Scientist: The target is the phosphopantetheine-binding protein from Rhodobacter sp. NTK016B: MADDDTLARCIALIEREVPRLAGEVTPDLVFADHDLDSLDLMVFAVEAEDAFDVLIPDSALNAITTPRGLAEAVDAALRRQLGAQPA

The starting nanobody, numbered sequentially along its chain, is: QVQLQESGGGLVQAGGSLRLSCAASGRTIRIKAVGWFRQAPGKEREFVAAISWSGGSTYDADSVKGRFAISRDNAKNTVYLQMNSLKPEDTAVYYCAALLIEPGYDSEDRYVYWGQGTQVTVSS

The two are predicted to dock like this:
């Protein structure tokens, strides 16, 4: 599950990039249902990578369809890069 | 985010040459192509040339074919526009822009990140 802070920040950047959806982006909003295509998703991913200083693998990008999906990809990338270590 | 910075613009006499540079930084791994567009005062922005990031294929608008050549330096994340045989009608602000998803090399609506522009003025 994505961290609530990560999710809130992902929603904020999506609303910034798509002003017509400001205040309407929910965690489970399906991008394709709101005329958001693969280009829009790539922009969200690049902006999230910058905001969190991470790299989202291409395999994870291809699976993202919702803001929650984006946030989950960010959290997974954060764990890999911030030294989240196995016990 | 991808940051793009143009340089190399200036004033040149008709028949002269200029080389524009577009330096890319930030998430450059996401770039699939870089394109040049230009906008003269009071006119719509128009496509000039583009280069594929991976394959090196180039695309030129008819109005500049044979006079302009686009190239890239992979080691420096820099794209160049060599402009030869310049005419007064080439006077414009030149913008570089990044394409994240192919194709659409000449479609400005498909380009997401844009530089601030560099002025090229060709005097007769």

Colleague: Every structure and binding effect we discuss is a computational prediction, not a measurement.

Scientist: The first mutant is R110V, in CDR3. The binder's Arg110 forms a salt bridge with target Asp37 and rests against Leu39. Does the substitution improve recognition of the target?

Colleague: No, predicted recognition worsens greatly, and no reliable bound structure emerges. Valine is short and uncharged, so it cannot pair with Asp37, an interaction this design probably depends on. The starting design remains the parent sequence.

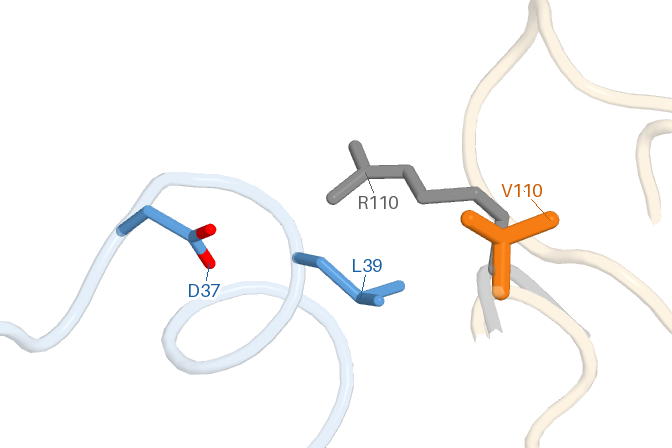
R110V is shown with the old side chain in gray, the new one in orange, and target Asp37 and Leu39 in blue. The close-ups each come from a single predicted structure, whose polar contacts are dashed; the text counts only contacts that most of the models share.

Scientist: Next come I29Y and I101G. The binder's Ile29, in CDR1, grazes target Leu55, while Ile101, in CDR3, sits against target Ser38, Leu39 and Met42. Do they make a better binder?

Colleague: No, a much worse one by prediction, with no dependable placement on the target. Glycine removes a hydrophobic side chain and may loosen the loop, while tyrosine adds bulk. Either could be responsible.

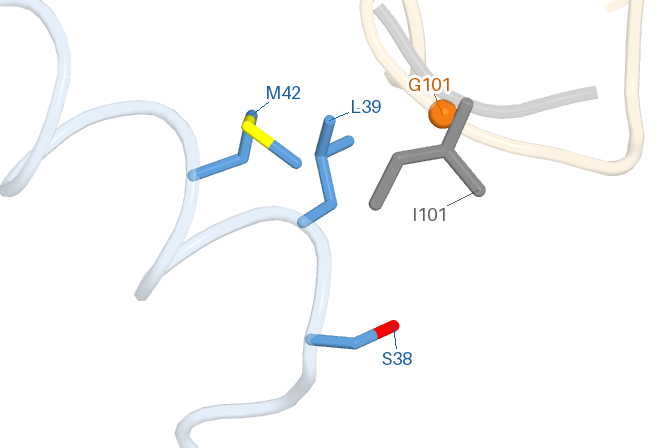
I101G is shown with target Ser38, Leu39 and Met42.

Scientist: Now R30H with L100I. In CDR1, Arg30 contacts target Val46, forms salt bridges with Glu49 and Asp58, and hydrogen-bonds to the Ile56 backbone. In CDR3, Leu100 meets target Met42. Does this mutant outperform the parent sequence?

Colleague: No, it is predicted to underperform badly, and its binding mode is uncertain. Histidine lacks arginine's reach and steady positive charge, and isoleucine branches closer to the backbone than leucine. Both may matter.

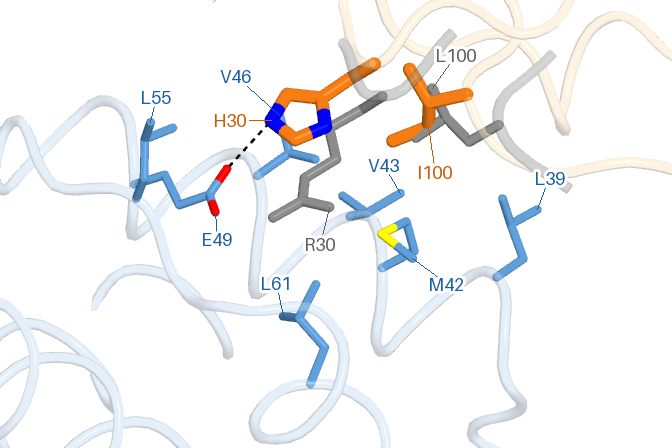
R30H and L100I are shown with target residues including Met42, Val46 and Glu49.

Scientist: I29M with L100T changes the binder residues that brush target Leu55 and lean on Met42, respectively. How does it stack up against the parent sequence?

Colleague: Far behind in predicted binding, with no trustworthy complex. The smaller, polar threonine may suit Met42 poorly, though its effect cannot be separated from that of I29M.

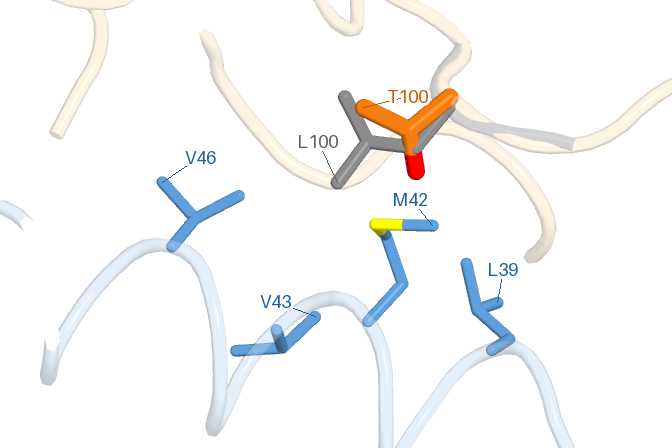
L100T is laid onto the earlier design's pose beside target Leu39, Met42, Val43 and Val46.

Scientist: Take I101L with V112A, both in CDR3. Ile101 contacts target Ser38, Leu39 and Met42, and Val112 contacts target Leu39 and Val43. Is this a stronger binder or a weaker one?

Colleague: A stronger one, as predicted by the model, and it becomes the parent sequence. Leu101 keeps the same partners, Ala112 only skims its own, and the binder's Leu100 gains contact with target Val43. The loop may settle better onto this hydrophobic patch, but neither substitution can take the credit alone.

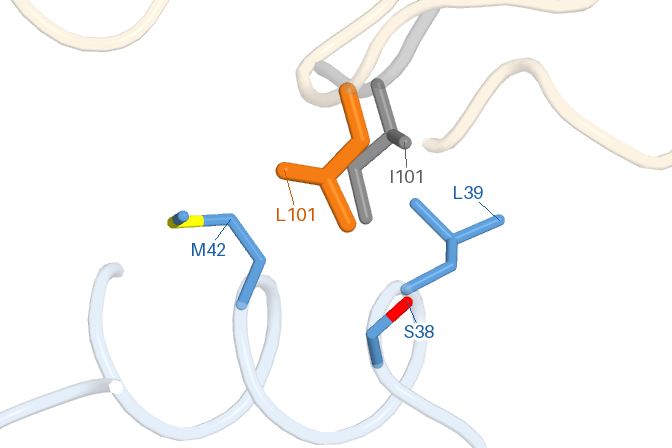
I101L is shown with target Ser38, Leu39 and Met42.

Scientist: L99A shortens a CDR3 leucine that has no persistent target contact. True or false: this mutant would outperform the parent sequence.

Colleague: True, it is predicted to bind better, and L99A is carried forward. The binder's Ala112 now rests on target Leu39, while Leu101 loses target Met42, and Arg110 loses its Asp37 salt bridge and its packing against Leu39. Those changes don't readily explain the gain, which may come indirectly from the loop's shape.

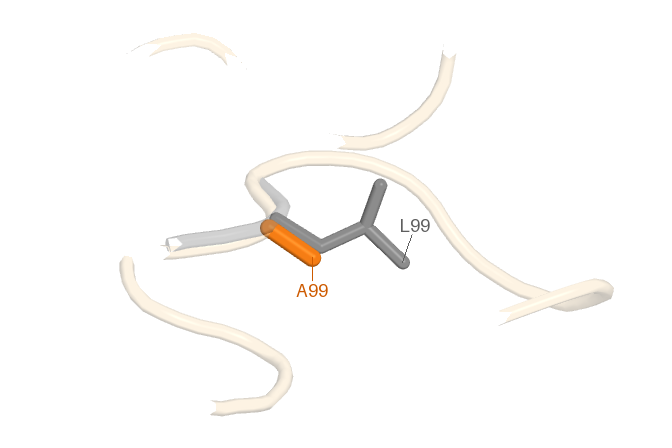
L99A is shown with no target residue close enough to draw.

Scientist: Consider L100A with A112V. The binder's Leu100 lies against target Met42 and Val43, and Ala112 against target Leu39. Does the pair improve recognition?

Colleague: No, computed recognition falls sharply, leaving no credible bound arrangement. Alanine probably leaves the hydrophobic patch poorly covered, and the restored valine may no longer fit.

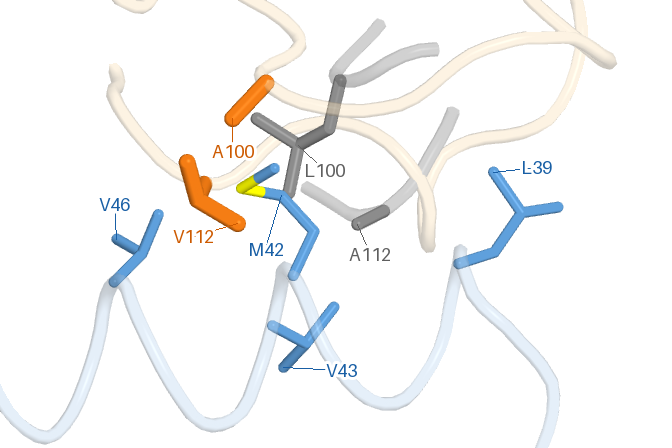
L100A and A112V are shown with target Leu39, Met42, Val43 and Val46.

Scientist: What about R27H with R110V? In CDR1, Arg27 contacts target Glu49, hydrogen-bonds to the Glu49 and Val54 backbones, and forms a salt bridge with Asp53. The binder's Arg110 now only brushes target Leu39. Do these make a better binder?

Colleague: Yes, in the prediction they do, and both join the parent sequence. His27 nestles against target Val46, Glu49 and Asp50 and hydrogen-bonds to Glu49, while Val110 just grazes Leu39. The backbone of the binder's Gln1 gains hydrogen bonds to target Glu47 and Asp50, and Ile29 settles onto target Leu55.

The compact histidine may let CDR1 sit more snugly, although its effect isn't isolated. R110V is probably tolerable now because the Asp37 salt bridge is already gone.

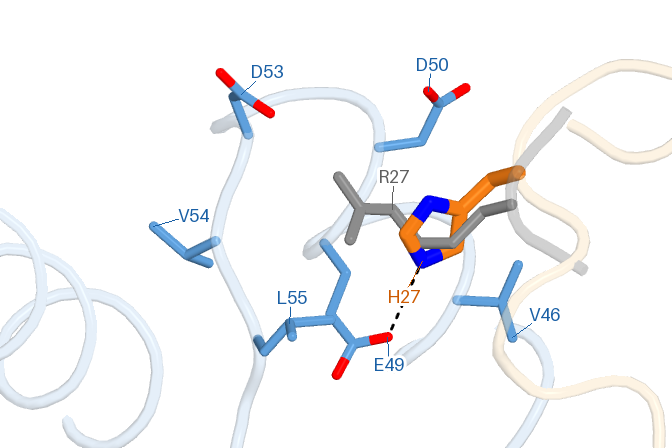
R27H is shown with target residues including Val46, Glu49, Asp50 and Asp53.

Scientist: Next is L100E with V110I. The binder's Leu100 now covers target Met42, Val43 and Val46, whereas Val110 hardly reaches target Leu39. Does this mutant outperform the parent sequence?

Colleague: No, it is expected to underperform by a wide margin, and its position on the target is unresolved. Glutamate is the likelier culprit, since it brings a negative charge to a nonpolar patch on an acidic protein, but V110I could contribute.

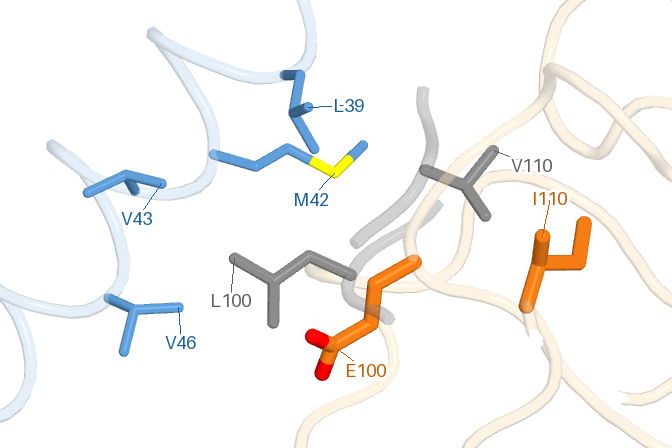
L100E and V110I are shown with target Leu39, Met42, Val43 and Val46.

Scientist: Y111V replaces a CDR3 tyrosine with only glancing contact to target Leu39. How does it compare with the parent sequence?

Colleague: Far behind in modelled binding, without a convincing complex. So faint a contact doesn't explain the loss. Perhaps the aromatic ring supports the shape of CDR3.

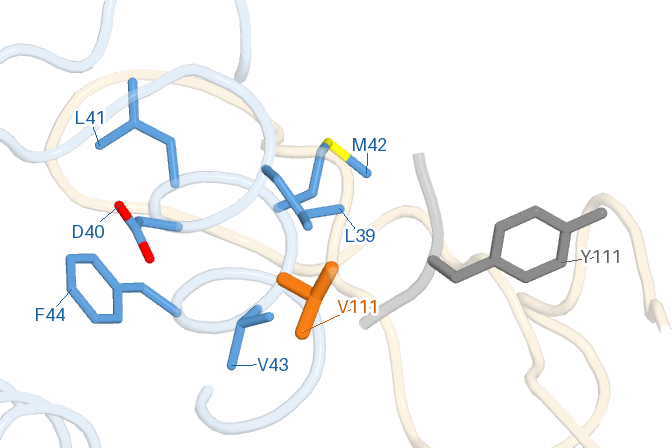
Y111V is laid onto the earlier design's pose near target residues including Leu39, Met42 and Val43.

Scientist: D109T removes the charge from Asp109, another CDR3 residue that skims target Leu39. Stronger or weaker?

Colleague: Neither; predicted binding is about equal, so the parent sequence stays. Thr109 makes the same marginal contact, suggesting that the charge contributes little.

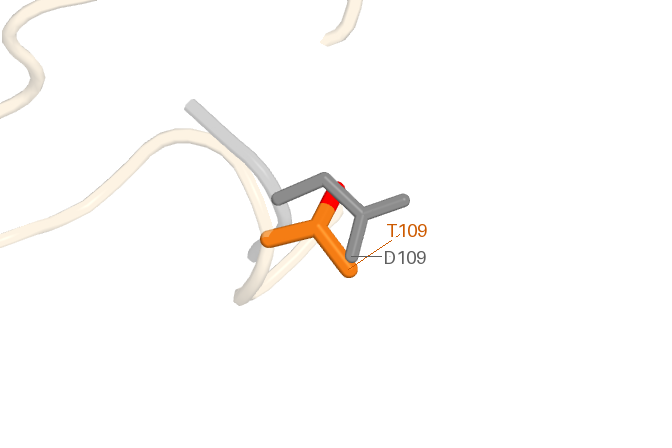
D109T is shown with no target residue near enough to include.

Scientist: L100A, on its own, trims the binder's leucine lying across target Met42, Val43 and Val46. True or false: it would outperform the parent sequence.

Colleague: False, it is predicted to do far worse. Ala100 makes only faint contact with target Leu39 and Met42. This mutant isolates position 100, and suggests that a methyl group is too small to cover the patch.

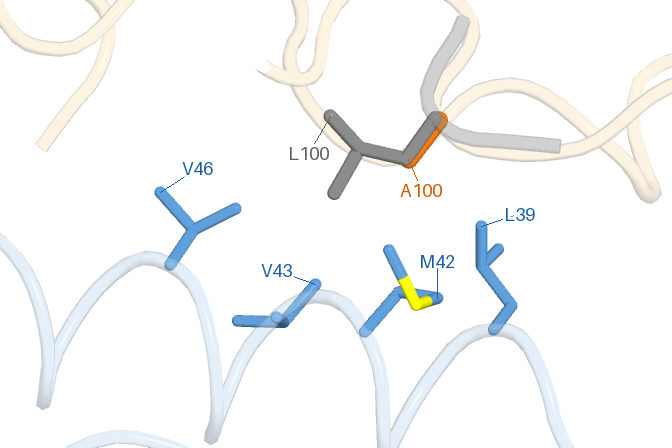
L100A is shown with target Leu39, Met42, Val43 and Val46.

Scientist: In CDR3, Tyr113 leans on target Val46 and hydrogen-bonds to Glu47. Does Y113F improve recognition?

Colleague: No, predicted recognition worsens. Phe113 keeps the Val46 contact but has no hydroxyl to offer Glu47, so the missing hydrogen bond is the likely cost.

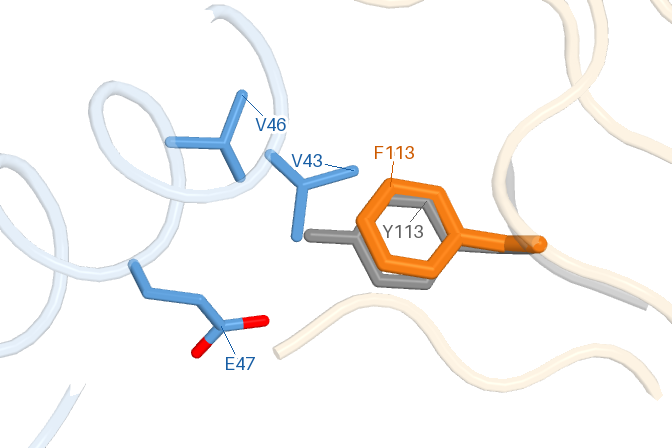
Y113F is shown with target Val43, Val46 and Glu47.

Scientist: Y113H puts a smaller, polar ring in place of that tyrosine beside target Val46 and Glu47. Does it make a better binder?

Colleague: No, the prediction is for a much worse one. His113 loses the packing against Val46 and scarcely reaches Glu47. It seems too short to do either of tyrosine's jobs, whereas phenylalanine still does one.

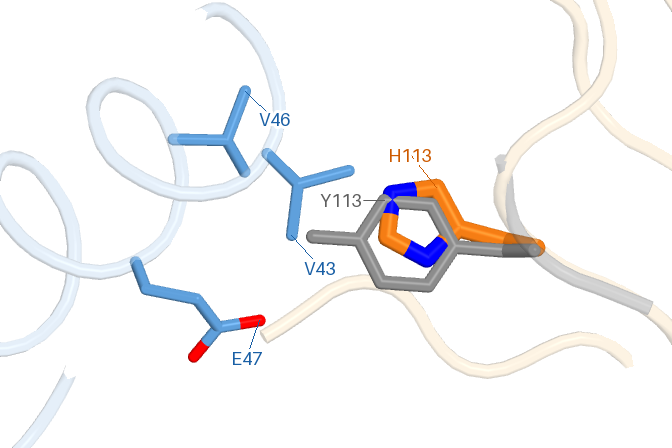
Y113H is shown with target Val43, Val46 and Glu47.

Scientist: Now R30Y with Y113L. The binder's Arg30 still engages target Val46, Glu49, Asp58 and the Ile56 backbone, and Tyr113 holds target Val46 and Glu47. Does this mutant outperform the parent sequence?

Colleague: No, its computed binding is far poorer, and it cannot be placed reliably. Tyrosine cannot make arginine's salt bridges, and leucine's side chain cannot hydrogen-bond to Glu47. Either loss could account for the drop.

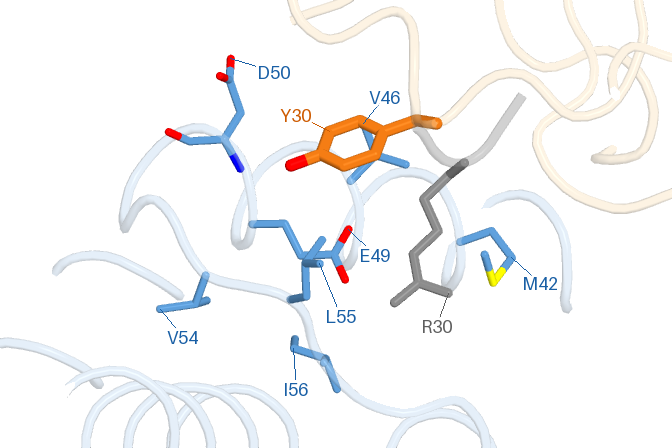
R30Y is laid onto the earlier design's pose beside target residues including Val46, Glu49 and Ile56.

Scientist: D109E lengthens the binder's Asp109, which grazes target Leu39, while keeping its charge. How does it stack up?

Colleague: Roughly level in predicted binding, and the parent sequence keeps its aspartate. Glu109 also just grazes Leu39, as would fit a tolerant position at the edge of the interface.

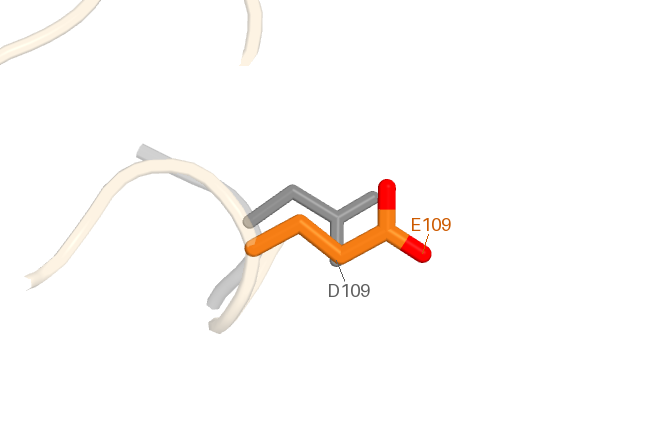
D109E is shown with no target residue close enough to appear.

Scientist: Take L101S with Y111V. The binder's Leu101 rests on target Ser38 and Leu39, and Tyr111 brushes that same leucine. Is this mutant stronger or weaker?

Colleague: Much weaker by prediction, with no well-defined complex. Serine gives up hydrophobic surface, but Y111V causes a large loss by itself, so the cost of L101S is unknown.

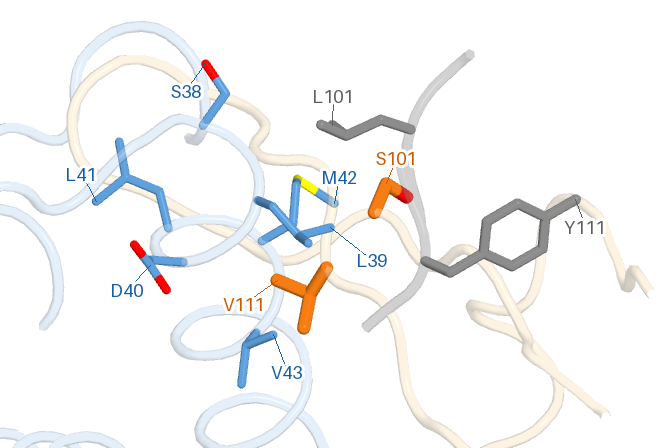
L101S and Y111V are laid onto the earlier design's pose near target residues including Ser38, Leu39 and Met42.

Scientist: Which design is best overall?

Colleague: The one carrying R27H, L99A, I101L, R110V and V112A. It is predicted to bind far better than the start, with a confidently modelled interface: QVQLQESGGGLVQAGGSLRLSCAASGHTIRIKAVGWFRQAPGKEREFVAAISWSGGSTYDADSVKGRFAISRDNAKNTVYLQMNSLKPEDTAVYYCAAALLEPGYDSEDVYAYWGQGTQVTVSS

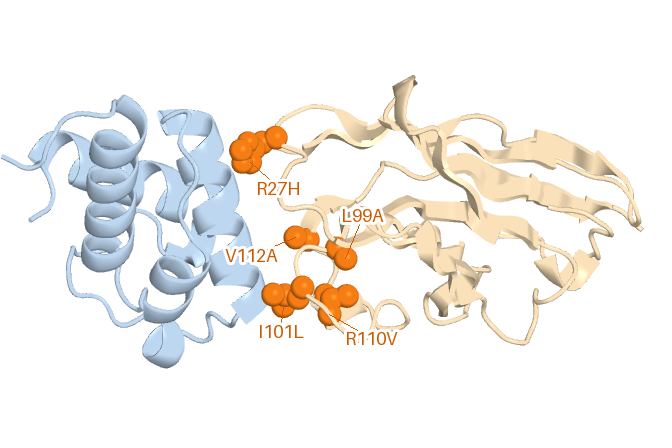
The final complex is shown with the target in pale blue, the binder in pale orange, and side chains that differ from the start as orange spheres.

Scientist: So what does this target want from a binder?

Colleague: The predictions favor nonpolar side chains over its helical patch of Leu39, Met42, Val43 and Val46, with polar partners for the acidic residues alongside. On the binder, the clearest cases are leucine at 100 for hydrophobic coverage and tyrosine at 113, whose ring meets target Val46 and whose hydroxyl reaches Glu47. Leu101 and a small Ala112 contact target Leu39. Alanine at 99 and tyrosine at 111 are also favored, possibly for loop shape.

In CDR1, the favored design uses a positive Arg30 for target Glu49 and Asp58, a compact, hydrogen-bonding His27 for Glu49, and a hydrophobic Ile29 for Leu55, though these positions only ever change alongside others. The framework's Gln1 adds backbone hydrogen bonds.

The predictions argue against shrinking Leu100, replacing Tyr111 with valine or losing the Tyr113 hydroxyl, and less directly against polar residues at 100 or replacing Arg30. Position 109 tolerates threonine or glutamate, while Arg110 appears dispensable only once it no longer pairs with target Asp37.